Editing a minibinder against an imelysin-like protein

The target is an imelysin-like domain-containing protein from a Cyclobacteriaceae bacterium.

Target sequence: MGKRNFFTAMAIVFIAFWSCSTKPAPPTGQDGEGAMEAWKGLDDFHQLMATSFHPYHDSANVAPAKKLAGEMAVSASRWAQEKLPSRVDNDKVRQLLKDLESKAQALGDLVEVGDDPAIGESLTSLHDTFHLLQEAWKGDRE

Starting binder sequence: QEPFTEEEQRVLRILERYPERFPFPYRRYLRYSRSRSPDRHRKLRAFARYLIRNGIFRAMEKAVAQQ

Predicted starting complex, target first:
């Protein structure tokens, strides 16, 4: 008679240090920034992203993401078609915006199928791509 | 022209078997499969890979296994 202990205890625990990766801001500080540049698509998407992501991140609640997935896809598509501010008008940013739009569409497709763990993973991936766009906007601003 | 991989074939088969369960992916599948474009095969493969890479195919498999 064999006994088997399956260790399925996935200790979750981690701590990622998010210590940021980063560094000091580059110091060139300057000037092109004296104009008040705004990136309207980023501001608009940010509101939807925060409203959908915080409940998931804080309490595993994907219901707001399910409700907002369609609006996020529309917002990402509109953002990808905007004229880019000059300091982010480059191929890397254009690719990130295409990726964001595709990921927002994929989230909407997952919501229609109804698998909450997959929705949470998709929402996290969308959030990570959005953060890359935020970092591109803050890049050499200083 | 490269054949569909086994996983890509399973994607297309689940869509054909359960069209009313996954109506929006199925409608996209129909539009590609009815295309007379020379790109039809490549677009169908790209669509199947989209569903695989984004976890949508896995979610579809899970949904039908629970029915």

All structures and binding effects here are model predictions, not experimental findings.

What is the likely effect of the edit A59->N, in the binder's fourth helix?

Result: Likely a large loss in binding. A59 rests against target V113 and D115, and the mutant has no reliable modelled pose. Asparagine is probably too bulky or polar for this close fit. The starting design remains the current lead.

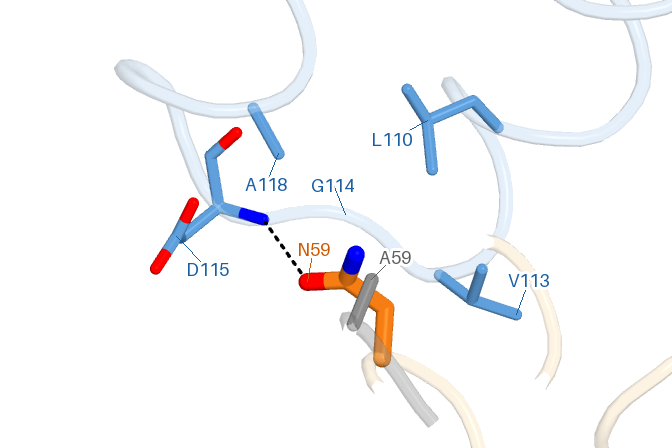
Binder edit A59->N near target V113 and D115, with the old side chain gray, the new one orange and target residues blue. Only one of the repeated predictions is pictured each time, with dashes for its possible hydrogen bonds; some don't hold up in repeat predictions, and the text doesn't count them.

Is the N54->R mutant, edited in the binder's third helix, predicted to bind the target worse?

Result: Yes, much worse. N54 lies against target A106, whereas the arginine mutant cannot be placed with confidence. Its positive charge may be unwelcome near target K103.

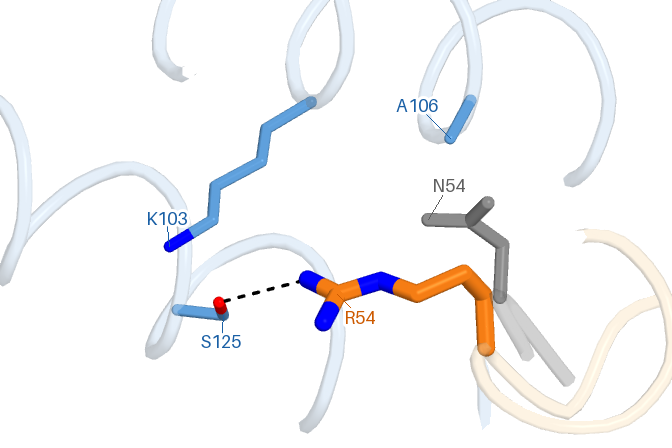
Binder edit N54->R with target K103, A106 and S125.

Were the binder to carry F24->P in its second helix, how would it fare against the current lead?

Result: Likely far worse. F24 packs against target E112, and with proline no dependable pose emerges. Proline has little reach and no backbone NH to donate a hydrogen bond, either of which could matter here.

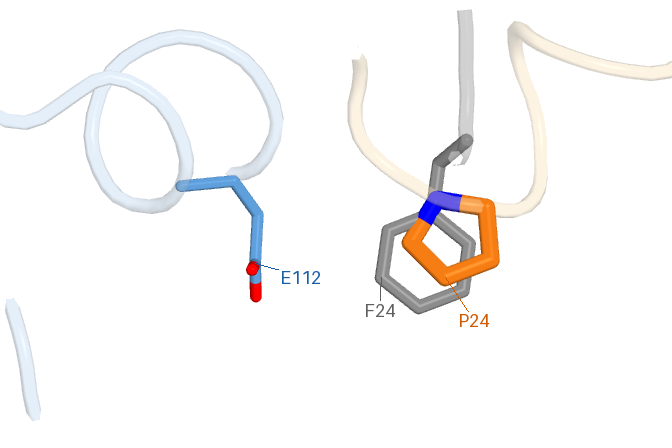
Binder edit F24->P, overlaid on the earlier design's pose, with target E112.

Would Y50->D, in the binder's third helix, be worth keeping?

Result: No, predicted binding falls sharply. Y50 packs on target A106 and hydrogen-bonds to both that residue's backbone and target D109. The mutant's placement is uncertain. Aspartate is probably too short to replace these contacts, and it brings a negative charge toward D109.

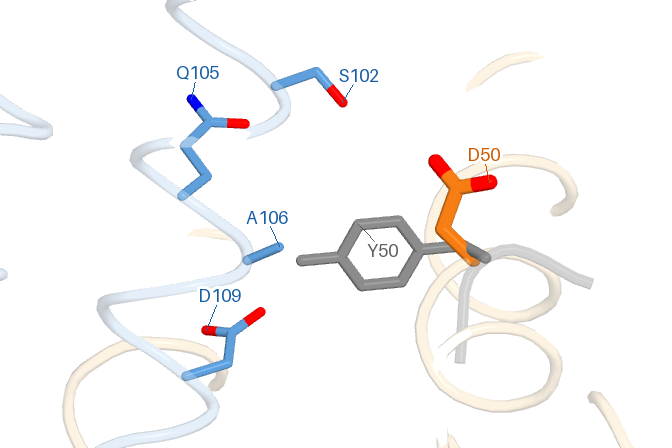
Binder edit Y50->D with target S102, Q105, A106 and D109.

What is the likely effect of R21->H, in a binder loop?

Result: Likely a loss in binding. R21 only grazes target V113, and histidine makes no lasting contact. Binder I56 also loses its packing on target A106, suggesting that the edit shifts how the binder sits.

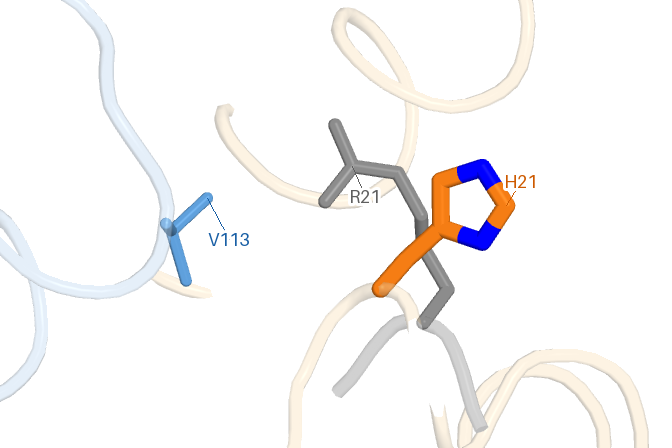
Binder edit R21->H with target V113.

Is the M60->L mutant, edited in the binder's fourth helix, expected to bind worse?

Result: No, about equally. Leucine covers target V113 as methionine does, so either hydrophobic side chain seems to serve. Binder P23 gains packing on target E112, and binder F24 a backbone hydrogen bond to it, without a clear benefit. The current lead keeps M60.

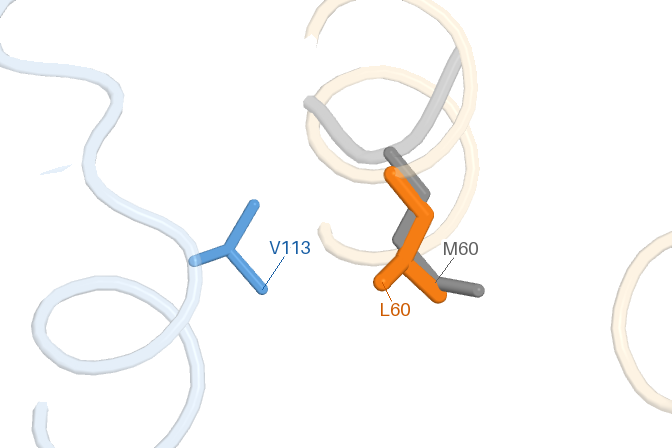
Binder edit M60->L with target V113.

With I52->V in its third helix, how would the binder compare with the current lead?

Result: Likely on par. Neither residue holds a contact with the target, and the fold appears to tolerate one less carbon. The edit is not carried forward.

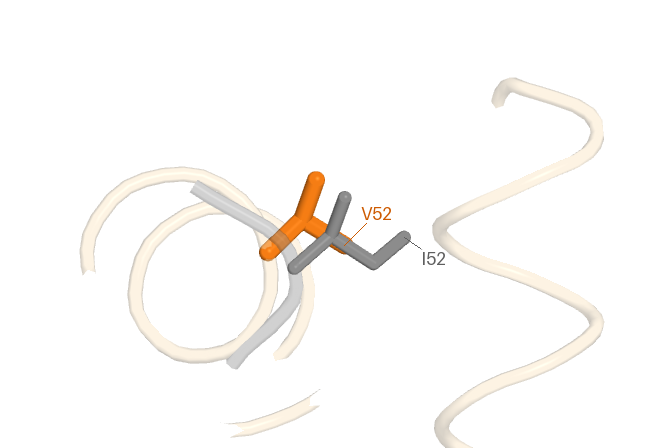
Binder edit I52->V, with no target residue close enough to draw.

If A46->S were adopted in the binder's third helix, would it be worth keeping?

Result: Yes, predicted binding improves. Neither alanine nor serine steadily touches the target, so the contacts do not explain the gain. This mutant becomes the current lead.

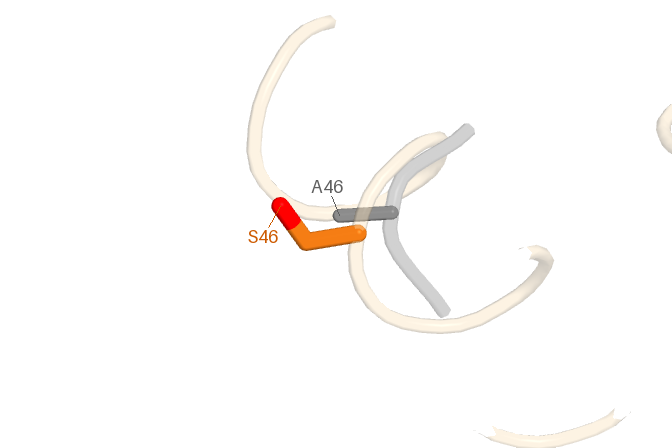
Binder edit A46->S, with no target residue close enough to draw.

What is Y50->H, in the binder's third helix, likely to do?

Result: Likely a large loss in binding. Tyrosine's packing on target A106 and its hydrogen bonds to A106 and D109 give way to an unreliable pose. Histidine is aromatic and can hydrogen-bond, but it is shorter. Together with the aspartate mutant, this suggests that the site needs tyrosine's full reach.

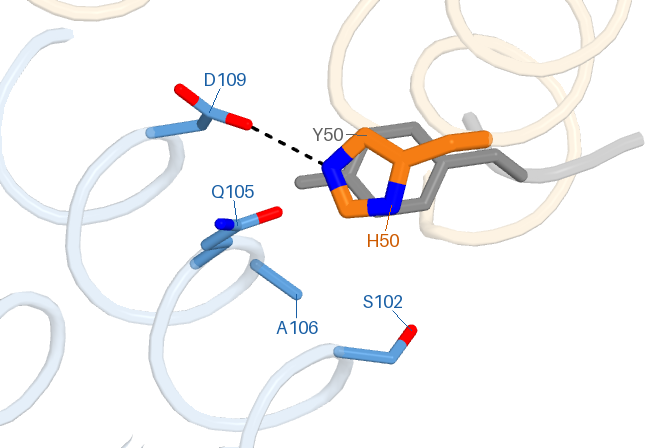
Binder edit Y50->H with target S102, Q105, A106 and D109.

Is the Q66->A mutant, edited near the binder's C-terminus, predicted to bind worse?

Result: No, about the same. This end of the fourth helix has no stable contact with the target before or after, so trimming it probably costs little. The current lead is unchanged.

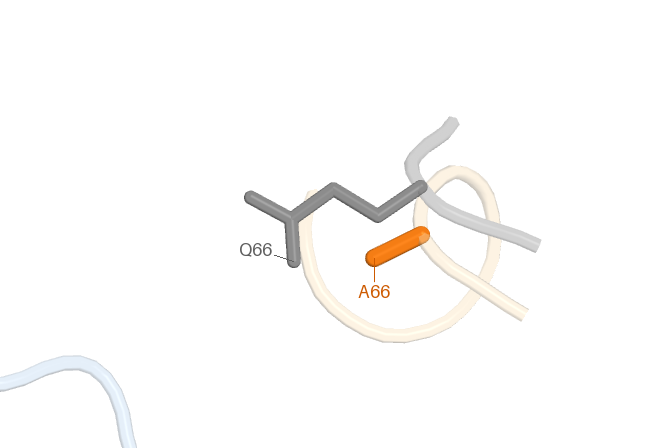
Binder edit Q66->A, with no target residue close enough to draw.

Were the binder to carry I56->L in its fourth helix, how would it fare against the current lead?

Result: Likely far worse. I56 nestles against target A106, D109 and L110, and the leucine mutant finds no convincing pose. The two residues have the same size but branch at different carbons, so shape appears to matter beyond hydrophobicity.

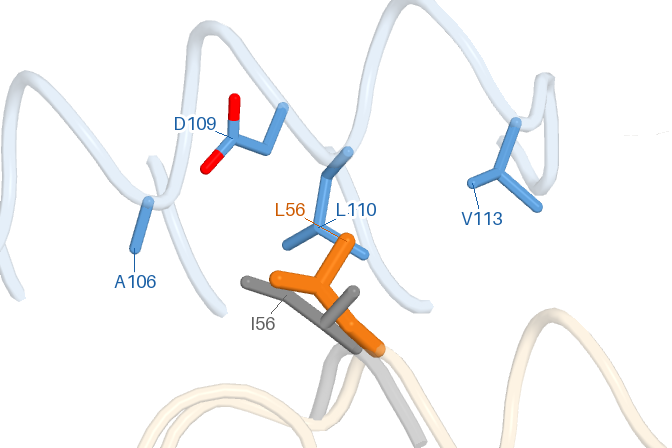
Binder edit I56->L with target A106, D109, L110 and V113.

Would F24->R, in the binder's second helix, be worth adopting?

Result: Yes, modelled binding improves. Phenylalanine only packs against target E112. Arginine keeps that packing and adds a salt bridge and a backbone hydrogen bond to the same residue. A long, positive side chain plausibly suits this acidic spot, and R24 joins S46 in the current lead.

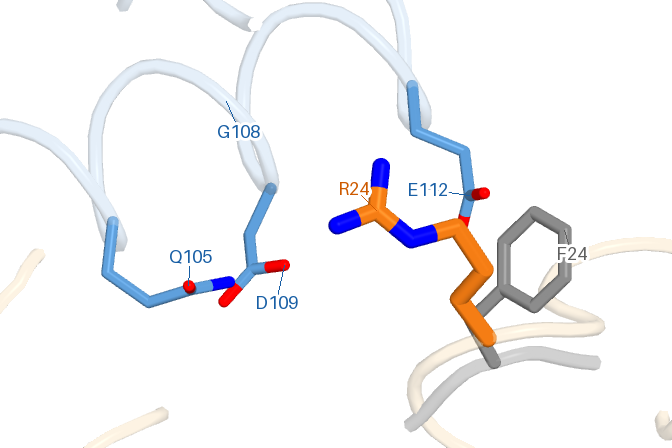
Binder edit F24->R with target Q105, G108, D109 and E112.

What is the likely effect of Y32->R, in the binder's second helix?

Result: Likely a large loss in binding. Y32 has no persistent contact with the target, yet the mutant cannot be positioned reliably. The contacts offer no explanation, though tyrosine may support the binder's own fold.

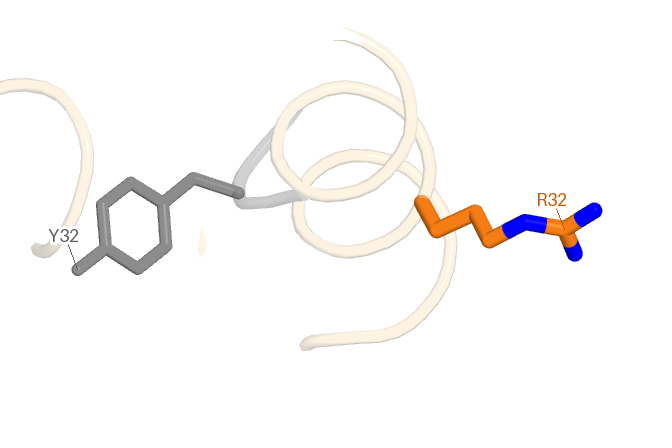
Binder edit Y32->R, overlaid on the earlier design's pose, with no target residue close enough to draw.

Is the E16->R mutant, edited in the binder's first helix, expected to bind worse?

Result: No, about equally. Neither side chain engages the target, which may be why reversing the charge matters so little. Binder K62 stops packing on target D115, at no evident cost. The current lead keeps E16.

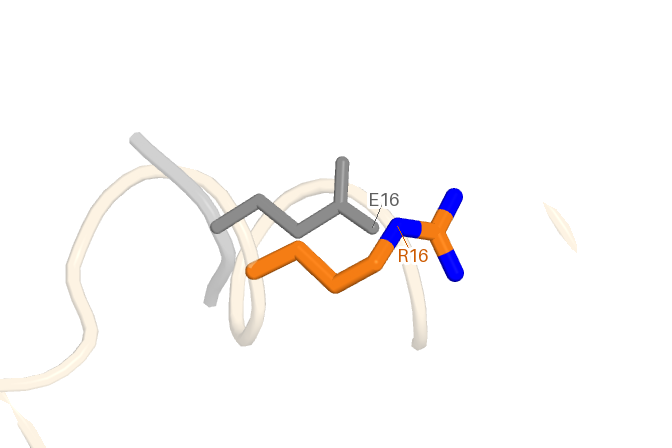
Binder edit E16->R, with no target residue close enough to draw.

How would a binder carrying R28->Y in its second helix compare with the current lead?

Result: Likely worse. R28 forms a salt bridge with target D109, while tyrosine merely brushes target Q105. Losing the charge pair is the probable cause, and R28 stays.

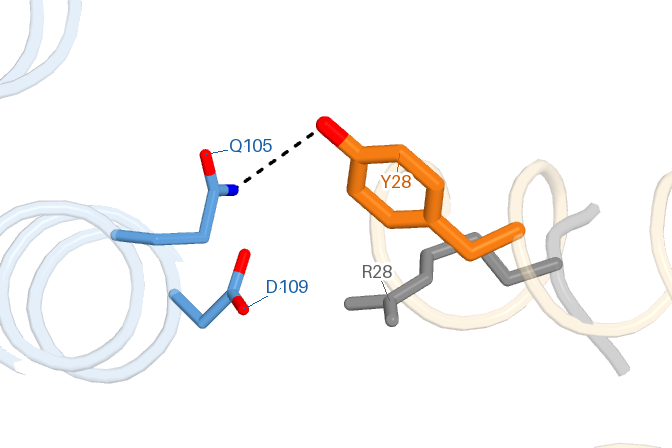
Binder edit R28->Y with target Q105 and D109.

If N54->F were adopted in the binder's third helix, would it be worth keeping?

Result: Yes, predicted binding improves. Asparagine touches only target A106, but phenylalanine spreads across target S102, K103 and A106. Elsewhere, binder R21 and R24 gain hydrogen bonds to the backbones of target V113 and G108, respectively. Given arginine's earlier result here, the site seems to welcome bulk when it is flat and uncharged. F54 enters the current lead.

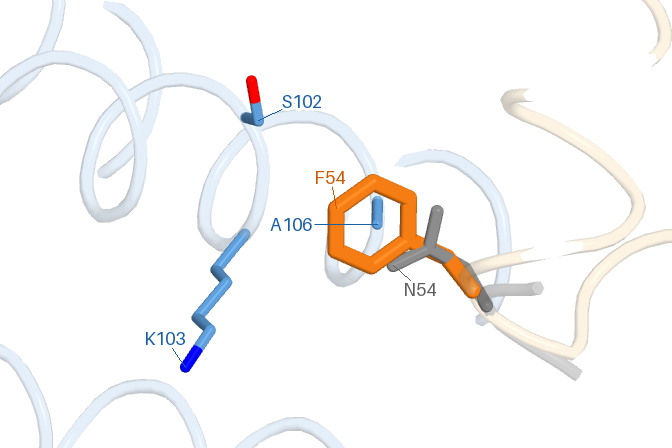
Binder edit N54->F with target S102, K103 and A106.

What is the likely effect of P25->I, in the binder's second helix?

Result: Likely a gain in binding. Proline scarcely reaches target E112. Isoleucine packs on target D109 and E112 and makes a backbone hydrogen bond to E112, plausibly through the NH that proline lacks. Binder R24 loses its hydrogen bond to target G108, but the mutant still becomes the current lead.

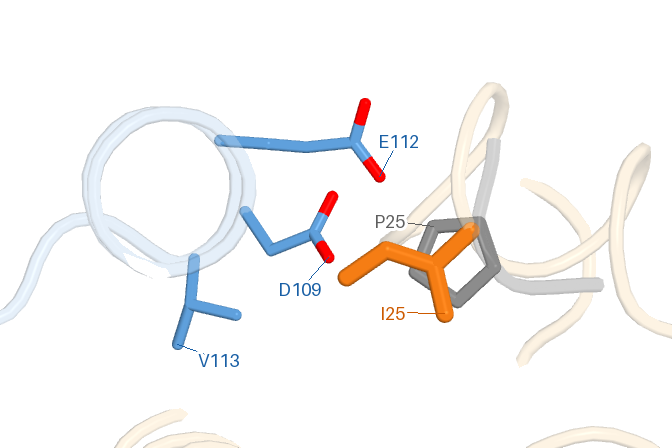
Binder edit P25->I with target D109, E112 and V113.

The best design overall carries F24->R, P25->I, A46->S and N54->F. It is predicted to bind far better than the starting design, and its interface is modelled with confidence.

Final binder sequence: QEPFTEEEQRVLRILERYPERFPRIYRRYLRYSRSRSPDRHRKLRSFARYLIRFGIFRAMEKAVAQQ

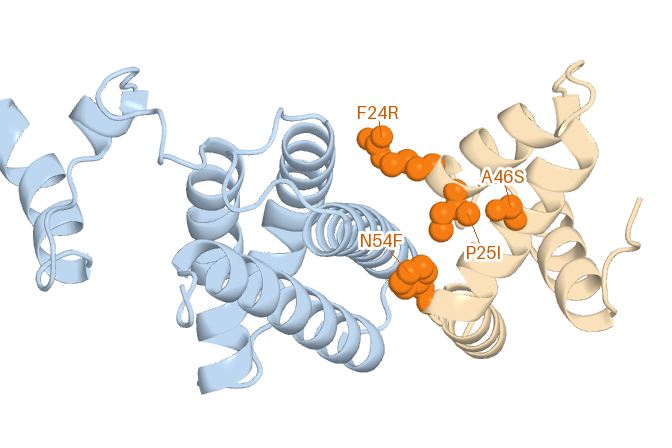
The final complex, with the target pale blue, the binder pale orange and the side chains that differ from the start as orange spheres.

The predictions favor a binder that covers the target's helical surface from S102 to V113 and reaches the loop residue D115. At the center, they favor tyrosine at binder position 50, hydrogen-bonding to target D109 and the backbone of Q105 and A106, and isoleucine at 56, fitted against target A106, D109 and L110. An uncharged aromatic ring at binder position 54 extends the packing to target S102 and K103. Target V113 takes hydrophobic cover from binder F22 and from methionine or leucine at 60, while its backbone accepts a hydrogen bond from binder R21.

Around the target's acidic residues, the models favor positive side chains and available backbone donors. Binder R28 pairs with target D109, and binder K62 with target D115, beside the small binder A59. Binder R24 and I25 hold target E112 through packing and backbone hydrogen bonds, although the R24 salt bridge is not seen in the final model. Away from the interface, serine is favored at binder position 46 for reasons that remain unclear.

On the binder, the predictions argue against proline at 24 or 25, shorter polar residues at 50, arginine at 32 or 54, leucine at 56, asparagine at 59, histidine at 21 and giving up the positive charge at 28.